# Side-chain swaps in an antibody Fv against a Flavobacterium nucleotidyltransferase domain-containing protein

A surface that mixes carboxylates, amides and aromatic rings poses a chemical problem: a binder has to cover the nonpolar patches while replacing the water it strips from the polar groups beside them. The site considered here, formed by helices and loops of a nucleotidyltransferase domain-containing protein from Flavobacterium, is such a surface. All structures and outcomes are computed, with nothing measured in the laboratory.

Target sequence: MKNFEIYTKWISDNINSENFLLAFVFGSVVRNVENPNDCDLLLVTKLQTNSDLWKLMRMENEVLKQKFYTNFELELSIQLLSEEEFSEDLSFIKLTLKSPKILLINKLNIK

Starting Fv: VH: EVQLVESGGGLVQPGGSLRLSCAASGLTLGDYSASWVRQAPGKGLEWVSVFPRGRPPQNADSVKGRFTISRDNSKNTLYLQMNSLRAEDTAVYYCARHQGPDSSYVWGQGTTVTVSS VL: DIQMTQSPSSLSASVGDRVTITCRASQSSSDTLNWYQQKPGKAPKLLIYAVSSLESGVPSRFSGSGSGTDFTLTISSLQPEDFAIYYCQEKELNTLALTFGPGTKVDIK

Residues are numbered sequentially along each chain, without an antibody numbering scheme, and binder residues are labelled heavy or light. Each design is made from, and compared with, the baseline, meaning the best design up to that point.

## Target E73 and the preceding helix

The interaction made by the light L93→R variant is predicted to lose much of its strength against the baseline. In CDR-L3, the leucine lies against target Q66 and K67, whereas the arginine variant cannot be placed reliably on the target. Leucine probably suits the aliphatic stems of these side chains, and a positive charge may be unwelcome beside the lysine. The swap is dropped.

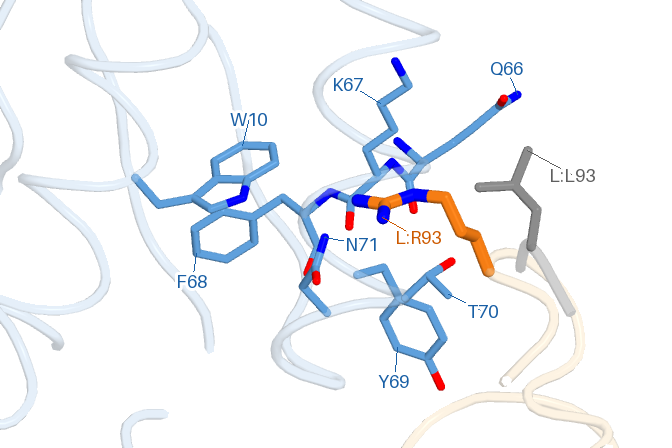
Light L93→R overlaid on the baseline pose, with the old side chain in gray, the new one in orange and target residues, including Q66, K67 and T70, in blue. Each close-up shows one of several predicted models, with close polar atoms joined by dashes; the discussion ignores those that don't recur across predictions.

For the binder carrying heavy S33→K, the modelled association is strongly disfavored relative to the baseline. This CDR-H1 serine hydrogen-bonds to target E73, and with lysine no dependable binding arrangement emerges. Although lysine could in principle pair with the glutamate, it is probably too long for a gap that a serine already spans. Serine stays.

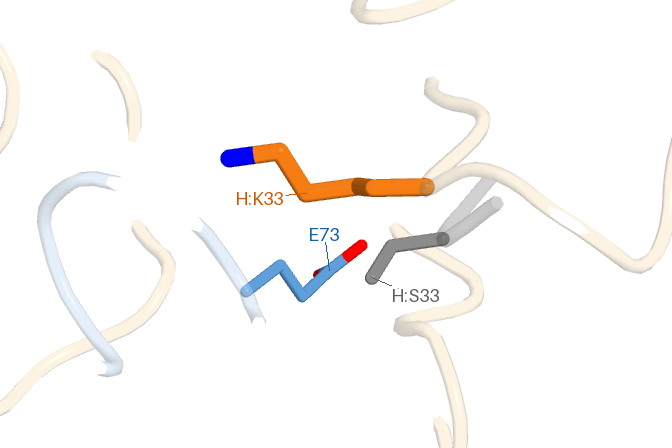
Heavy S33→K beside target E73.

Predicted binding after light K91→Y is weaker. The CDR-L3 lysine forms a salt bridge with target E73, rests against target T70 and hydrogen-bonds to its backbone. Tyrosine only grazes those residues. Light S30 gains contacts with target K67 and N71, but these apparently do not make up for the lost charge pair and hydrogen bond, and lysine is retained.

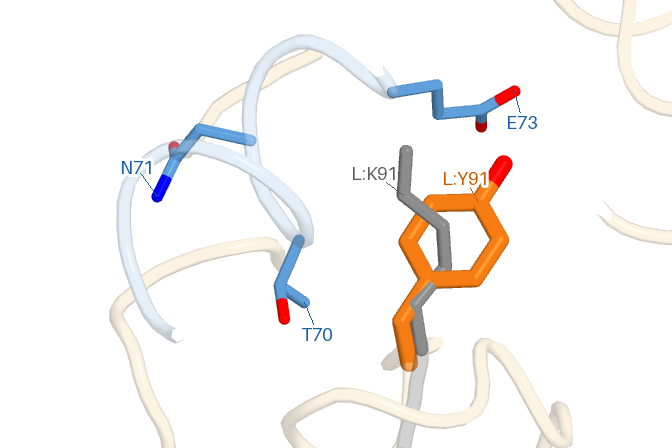
Light K91→Y with target T70, N71 and E73.

The computed interaction of the light L96→F variant loses a great deal of strength. Leucine at this CDR-L3 position nestles among target Y69, T70 and E73. Phenylalanine no longer reaches the threonine, and its neighbors suffer too: light K91 loses its packing against target T70, and light N94 loses contacts with target Q66 and T70. The larger ring seems to hold the loop away from the helix, and it is not kept.

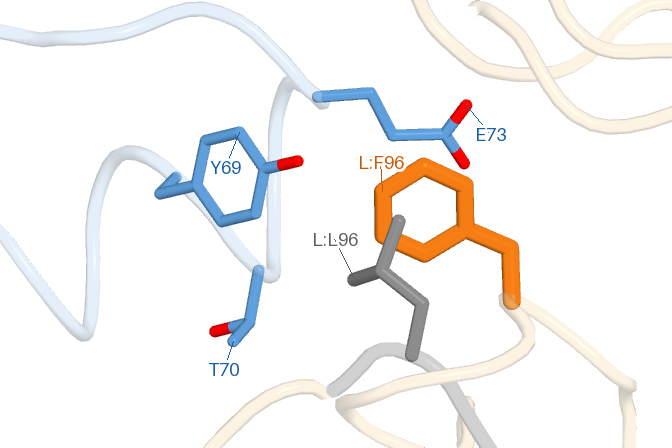
Light L96→F with target Y69, T70 and E73.

With light T32→I, the predicted association is about on par with the baseline. The CDR-L1 threonine touches target T70 and N71, while isoleucine keeps only the latter contact. The hydroxyl makes no hydrogen bond to the target in this baseline, which may be why a nonpolar replacement is tolerated. The baseline is unchanged.

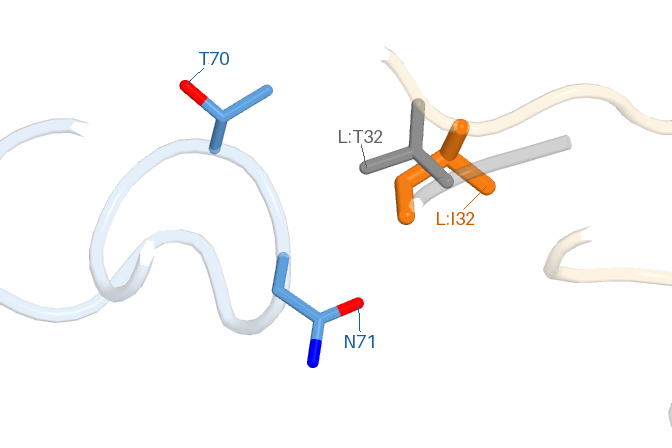
Light T32→I beside target T70 and N71.

Modelled binding after light L93→V is about the same. The shorter valine gives up leucine's packing against target Q66 and K67 and merely brushes target Q66 and T70. In this background the loss appears to cost little, but it brings no advantage, so leucine remains.

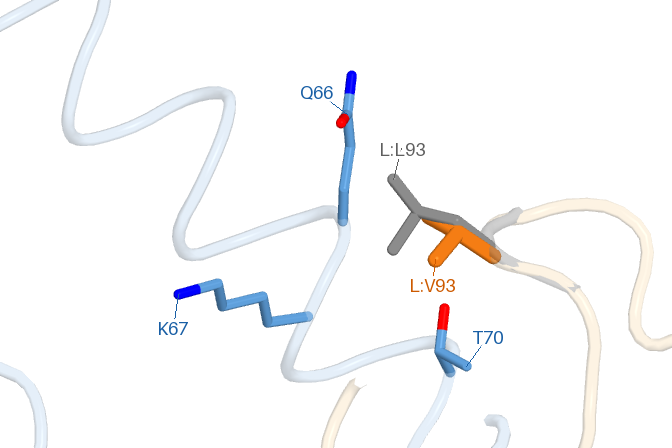
Light L93→V with target Q66, K67 and T70.

The interaction made by the heavy S33→P variant is expected to fall far below the baseline in strength. Proline removes the hydroxyl that bonds to target E73, and the placement of the Fv becomes uncertain. It also constrains the backbone and could distort CDR-H1. Taken with the lysine result, this suggests a need for a small hydrogen-bond donor, and serine is kept.

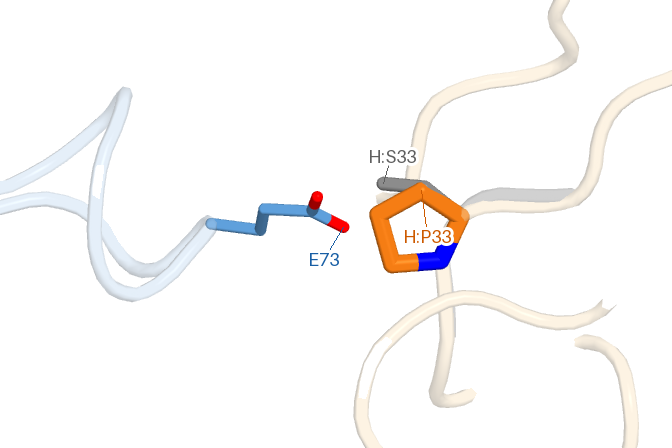
Heavy S33→P overlaid on the baseline pose, next to target E73.

## CDR-H1 at target N35 and the light chain along the helix

For the binder carrying heavy D31→G, the predicted association is favored over the baseline. The CDR-H1 aspartate simply leans on target N35, whereas glycine makes a backbone hydrogen bond to it. Heavy Y32 now also contacts that asparagine, heavy R53 hydrogen-bonds to it, and the backbone of heavy P101 bonds to target N3. Removing the side chain plausibly lets the loop settle into a closer fit. This design becomes the baseline.

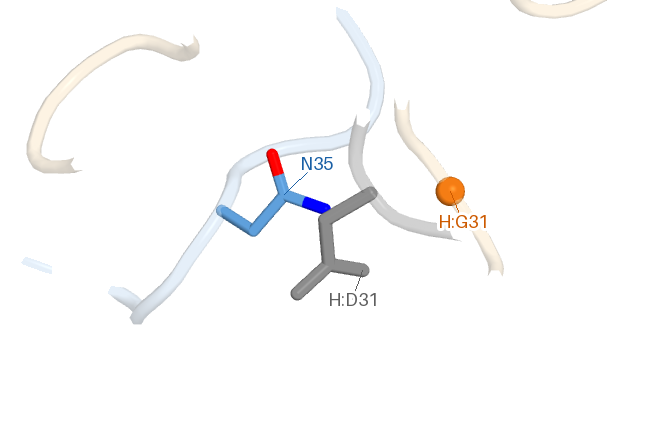
Heavy D31→G beside target N35.

Computed binding after light L93→V, now made alongside heavy G31, is weaker. As before, valine trades packing against target Q66 and K67 for glancing contact with target Q66 and T70. Leucine's reach may count for more in this background, although the contacts do not show why the same swap was neutral earlier. Leucine stays.

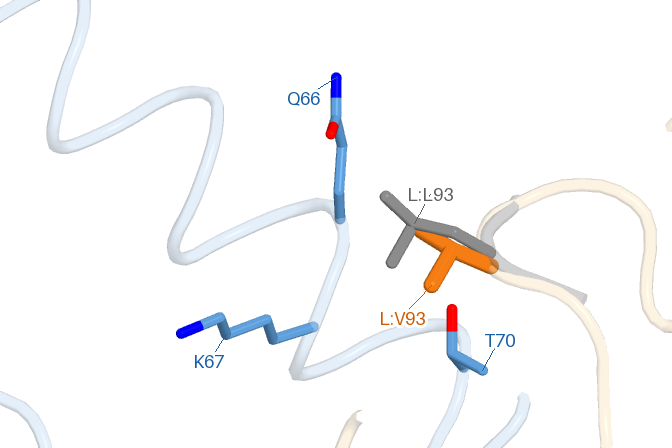
Light L93→V near target Q66, K67 and T70.

The modelled interaction of the light L96→E variant loses strength sharply. Leucine's contacts with target Y69, T70 and E73 give way to a complex with no trustworthy geometry. Glutamate would put a negative charge next to target E73 where a hydrocarbon had been, so repulsion and the cost of shedding water are likely causes. The swap is discarded.

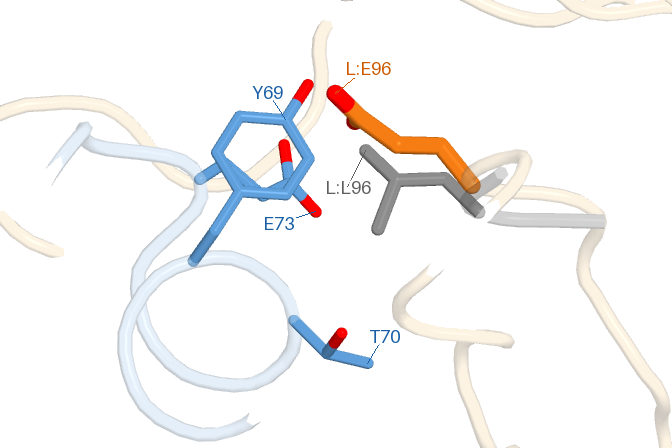
Light L96→E overlaid on the baseline pose, with target Y69, T70 and E73.

With light L96→A, association is predicted to be heavily disfavored. Again the Fv finds no well-defined position. Alanine adds neither charge nor bulk, so the likely problem is the space left where leucine met target Y69, T70 and E73. Leucine is retained.

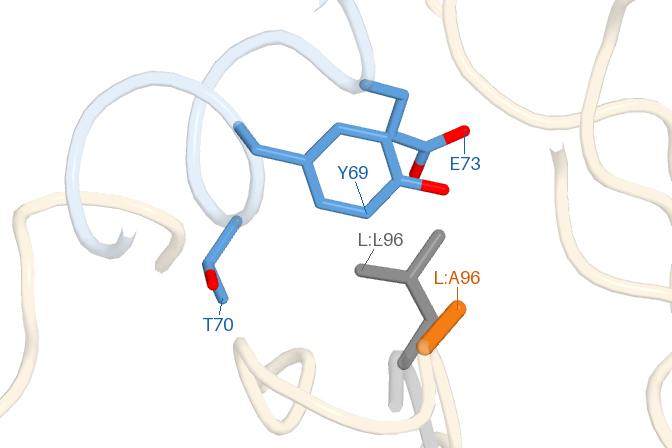
Light L96→A overlaid on the baseline pose, with target Y69, T70 and E73.

Expected binding after light D31→Q is essentially the same. Both side chains at this CDR-L1 position make only marginal contact with target N71. The residue appears too peripheral for the lost charge or added length to matter much, and the baseline stands.

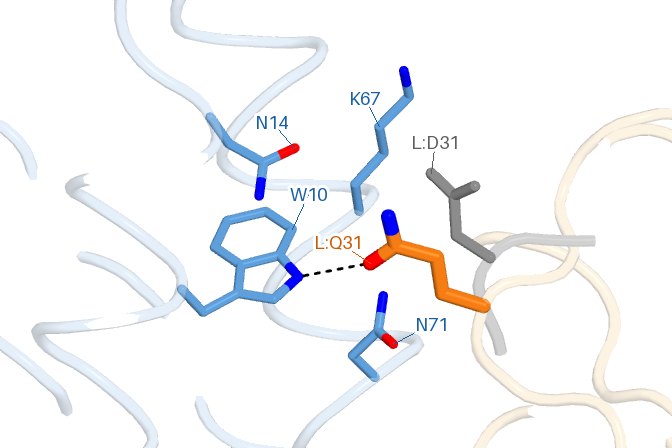
Light D31→Q with target W10, N14, K67 and N71.

The interaction made by the heavy Y32→H variant gains predicted strength over the baseline. Locally, contact decreases: the tyrosine in CDR-H1 lies against target N35, histidine hardly reaches it, and heavy R53 loses its hydrogen bond to the same residue. The gains are on the other chain, where light T32 hydrogen-bonds to target N71, light A50 contacts that asparagine, and framework residue light Y49 meets target F72. The smaller ring may allow the Fv to seat its light chain more closely. This swap is carried forward together with heavy G31.

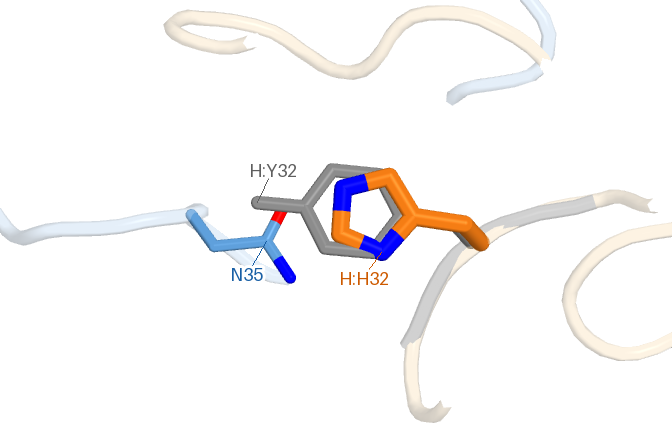
Heavy Y32→H beside target N35.

## The light-chain loops and the CDR-H2 arginines

For the binder carrying light T32→V, the computed association is disfavored relative to the baseline. Valine has nearly the shape of threonine and still touches target T70 and N71, but it cannot hydrogen-bond to the asparagine. Light A50 also loses contact with target F72. The hydroxyl seems to matter now that it has a partner, which would explain why isoleucine was tolerated before this bond formed. Threonine is kept.

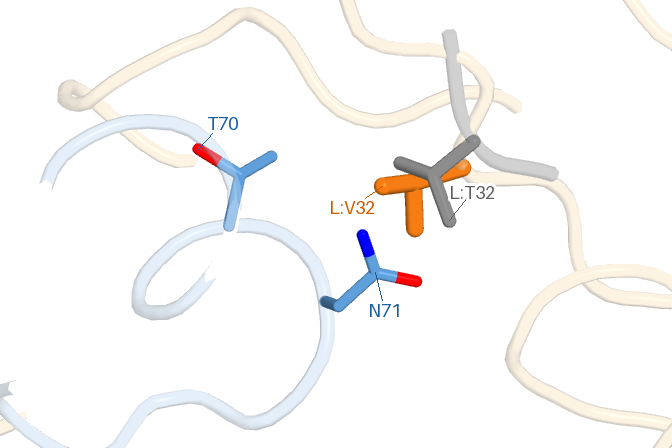
Light T32→V with target T70 and N71.

Predicted binding after light L96→F, repeated on the current baseline, is much weaker. The ring again contacts target Y69 and E73 but not T70, and the Fv shifts position. New contacts form with target Y69, N71 and F72, but heavy R55 loses its salt bridge to target E75, heavy R53 its backbone bond to target Y69, and heavy P101 its contact with target P36. Leucine stays, and since larger, smaller and charged replacements all fare poorly, it appears to match this spot in both size and polarity.

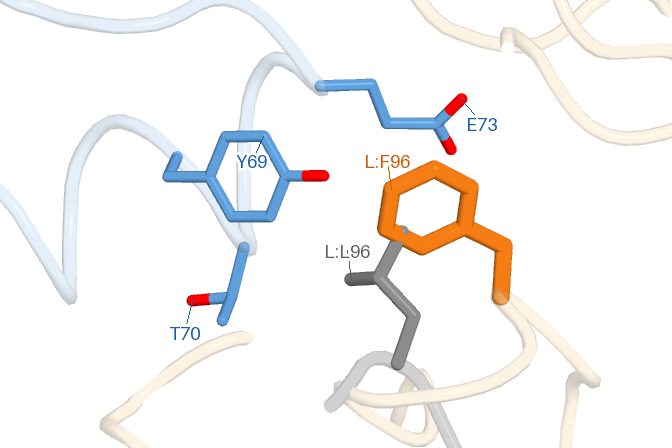
Light L96→F among target Y69, T70 and E73.

The interaction of the heavy R55→Y variant is modelled as losing much of the baseline's strength. The CDR-H2 arginine lies against target Y69 and pairs with target E75. Tyrosine preserves the packing but not the salt bridge, and the bond from light T32 to target N71 also disappears. Charge is therefore likely to be a major part of what this arginine contributes, and it is retained.

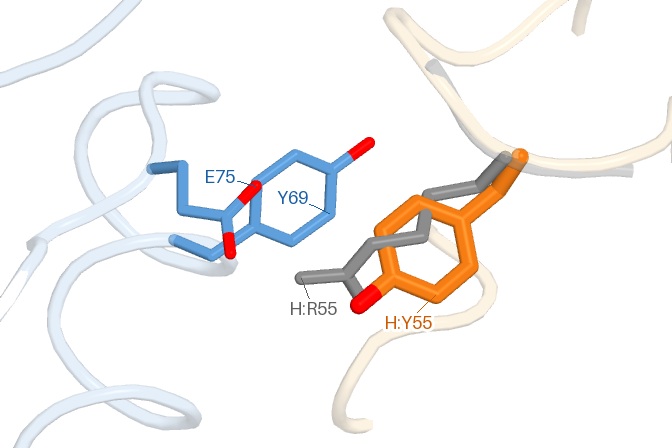
Heavy R55→Y with target Y69 and E75.

With light E92→M, the predicted association is strongly disfavored. Either side chain at this CDR-L3 position only skims target T70, so direct contacts do not explain the result. Farther away in CDR-H3, heavy P101 exchanges target P36 and L74 for target N3 and I6, and heavy D102 loses its bond to the backbone of target N35. Light D31 gains a backbone bond to target N71. The glutamate may support the arrangement of the loops indirectly, and it remains in place.

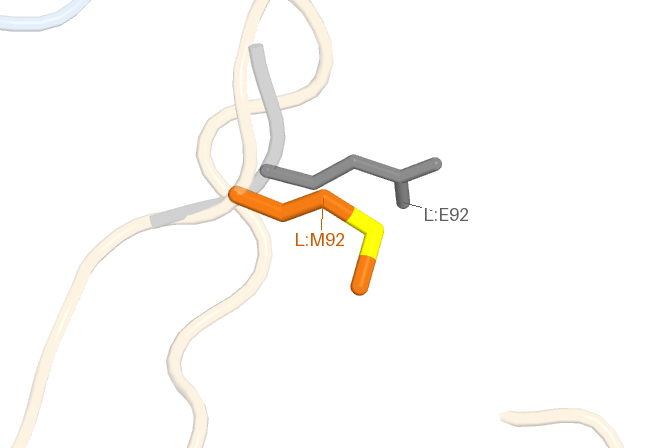
Light E92→M, with no target residue near enough to be drawn.

Computed binding after heavy R53→Y is weaker. Tyrosine keeps the main-chain hydrogen bond from this CDR-H2 position to target Y69 but loses arginine's bond to the backbone of target P36. Light T32 and light K91 also lose their hydrogen bonds to target N71. The long, flexible donor probably helps hold the whole Fv in register, and the swap is not adopted.

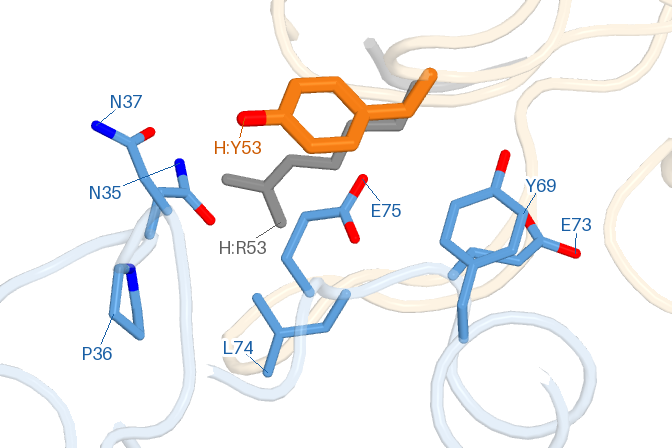
Heavy R53→Y with target residues including N35, P36, N37 and Y69.

## The interface as a whole

The best design overall carries heavy D31→G/Y32→H with an unchanged light chain. It is predicted to bind better than the starting Fv, and its interface is modelled with confidence.

Final Fv: VH: EVQLVESGGGLVQPGGSLRLSCAASGLTLGGHSASWVRQAPGKGLEWVSVFPRGRPPQNADSVKGRFTISRDNSKNTLYLQMNSLRAEDTAVYYCARHQGPDSSYVWGQGTTVTVSS VL: DIQMTQSPSSLSASVGDRVTITCRASQSSSDTLNWYQQKPGKAPKLLIYAVSSLESGVPSRFSGSGSGTDFTLTISSLQPEDFAIYYCQEKELNTLALTFGPGTKVDIK

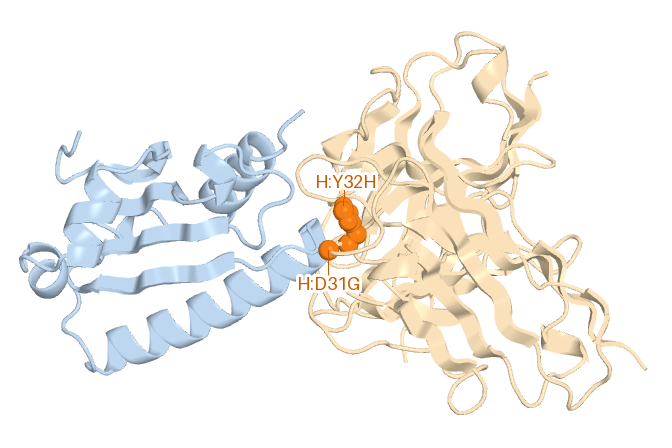
The final complex, with the target in pale blue, the binder in pale orange and the swapped residues, heavy D31→G/Y32→H, as orange spheres.

The predictions favor a binder that meets the target's two glutamates with complementary partners. Target E73 takes a salt bridge from light K91 and hydrogen bonds from the small heavy S33 and from heavy H98, which was not varied, while target E75 pairs with heavy R55. Hydrogen-bonding side chains are also preferred at heavy 53, where arginine reaches the backbone of target P36, and at light 32 once threonine can engage target N71.

Along the target helix, the predictions favor medium-sized aliphatic side chains, with leucine strongly preferred at light 96 and less strictly at light 93. Near target N35 they favor less bulk, with glycine at heavy 31 and histidine at heavy 32. They disfavor lysine or proline at heavy 33, tyrosine in place of the basic contact residues, arginine at light 93, and an aromatic, acidic or very small side chain at light 96. They also favor keeping glutamate at light 92, despite how little of the target it touches.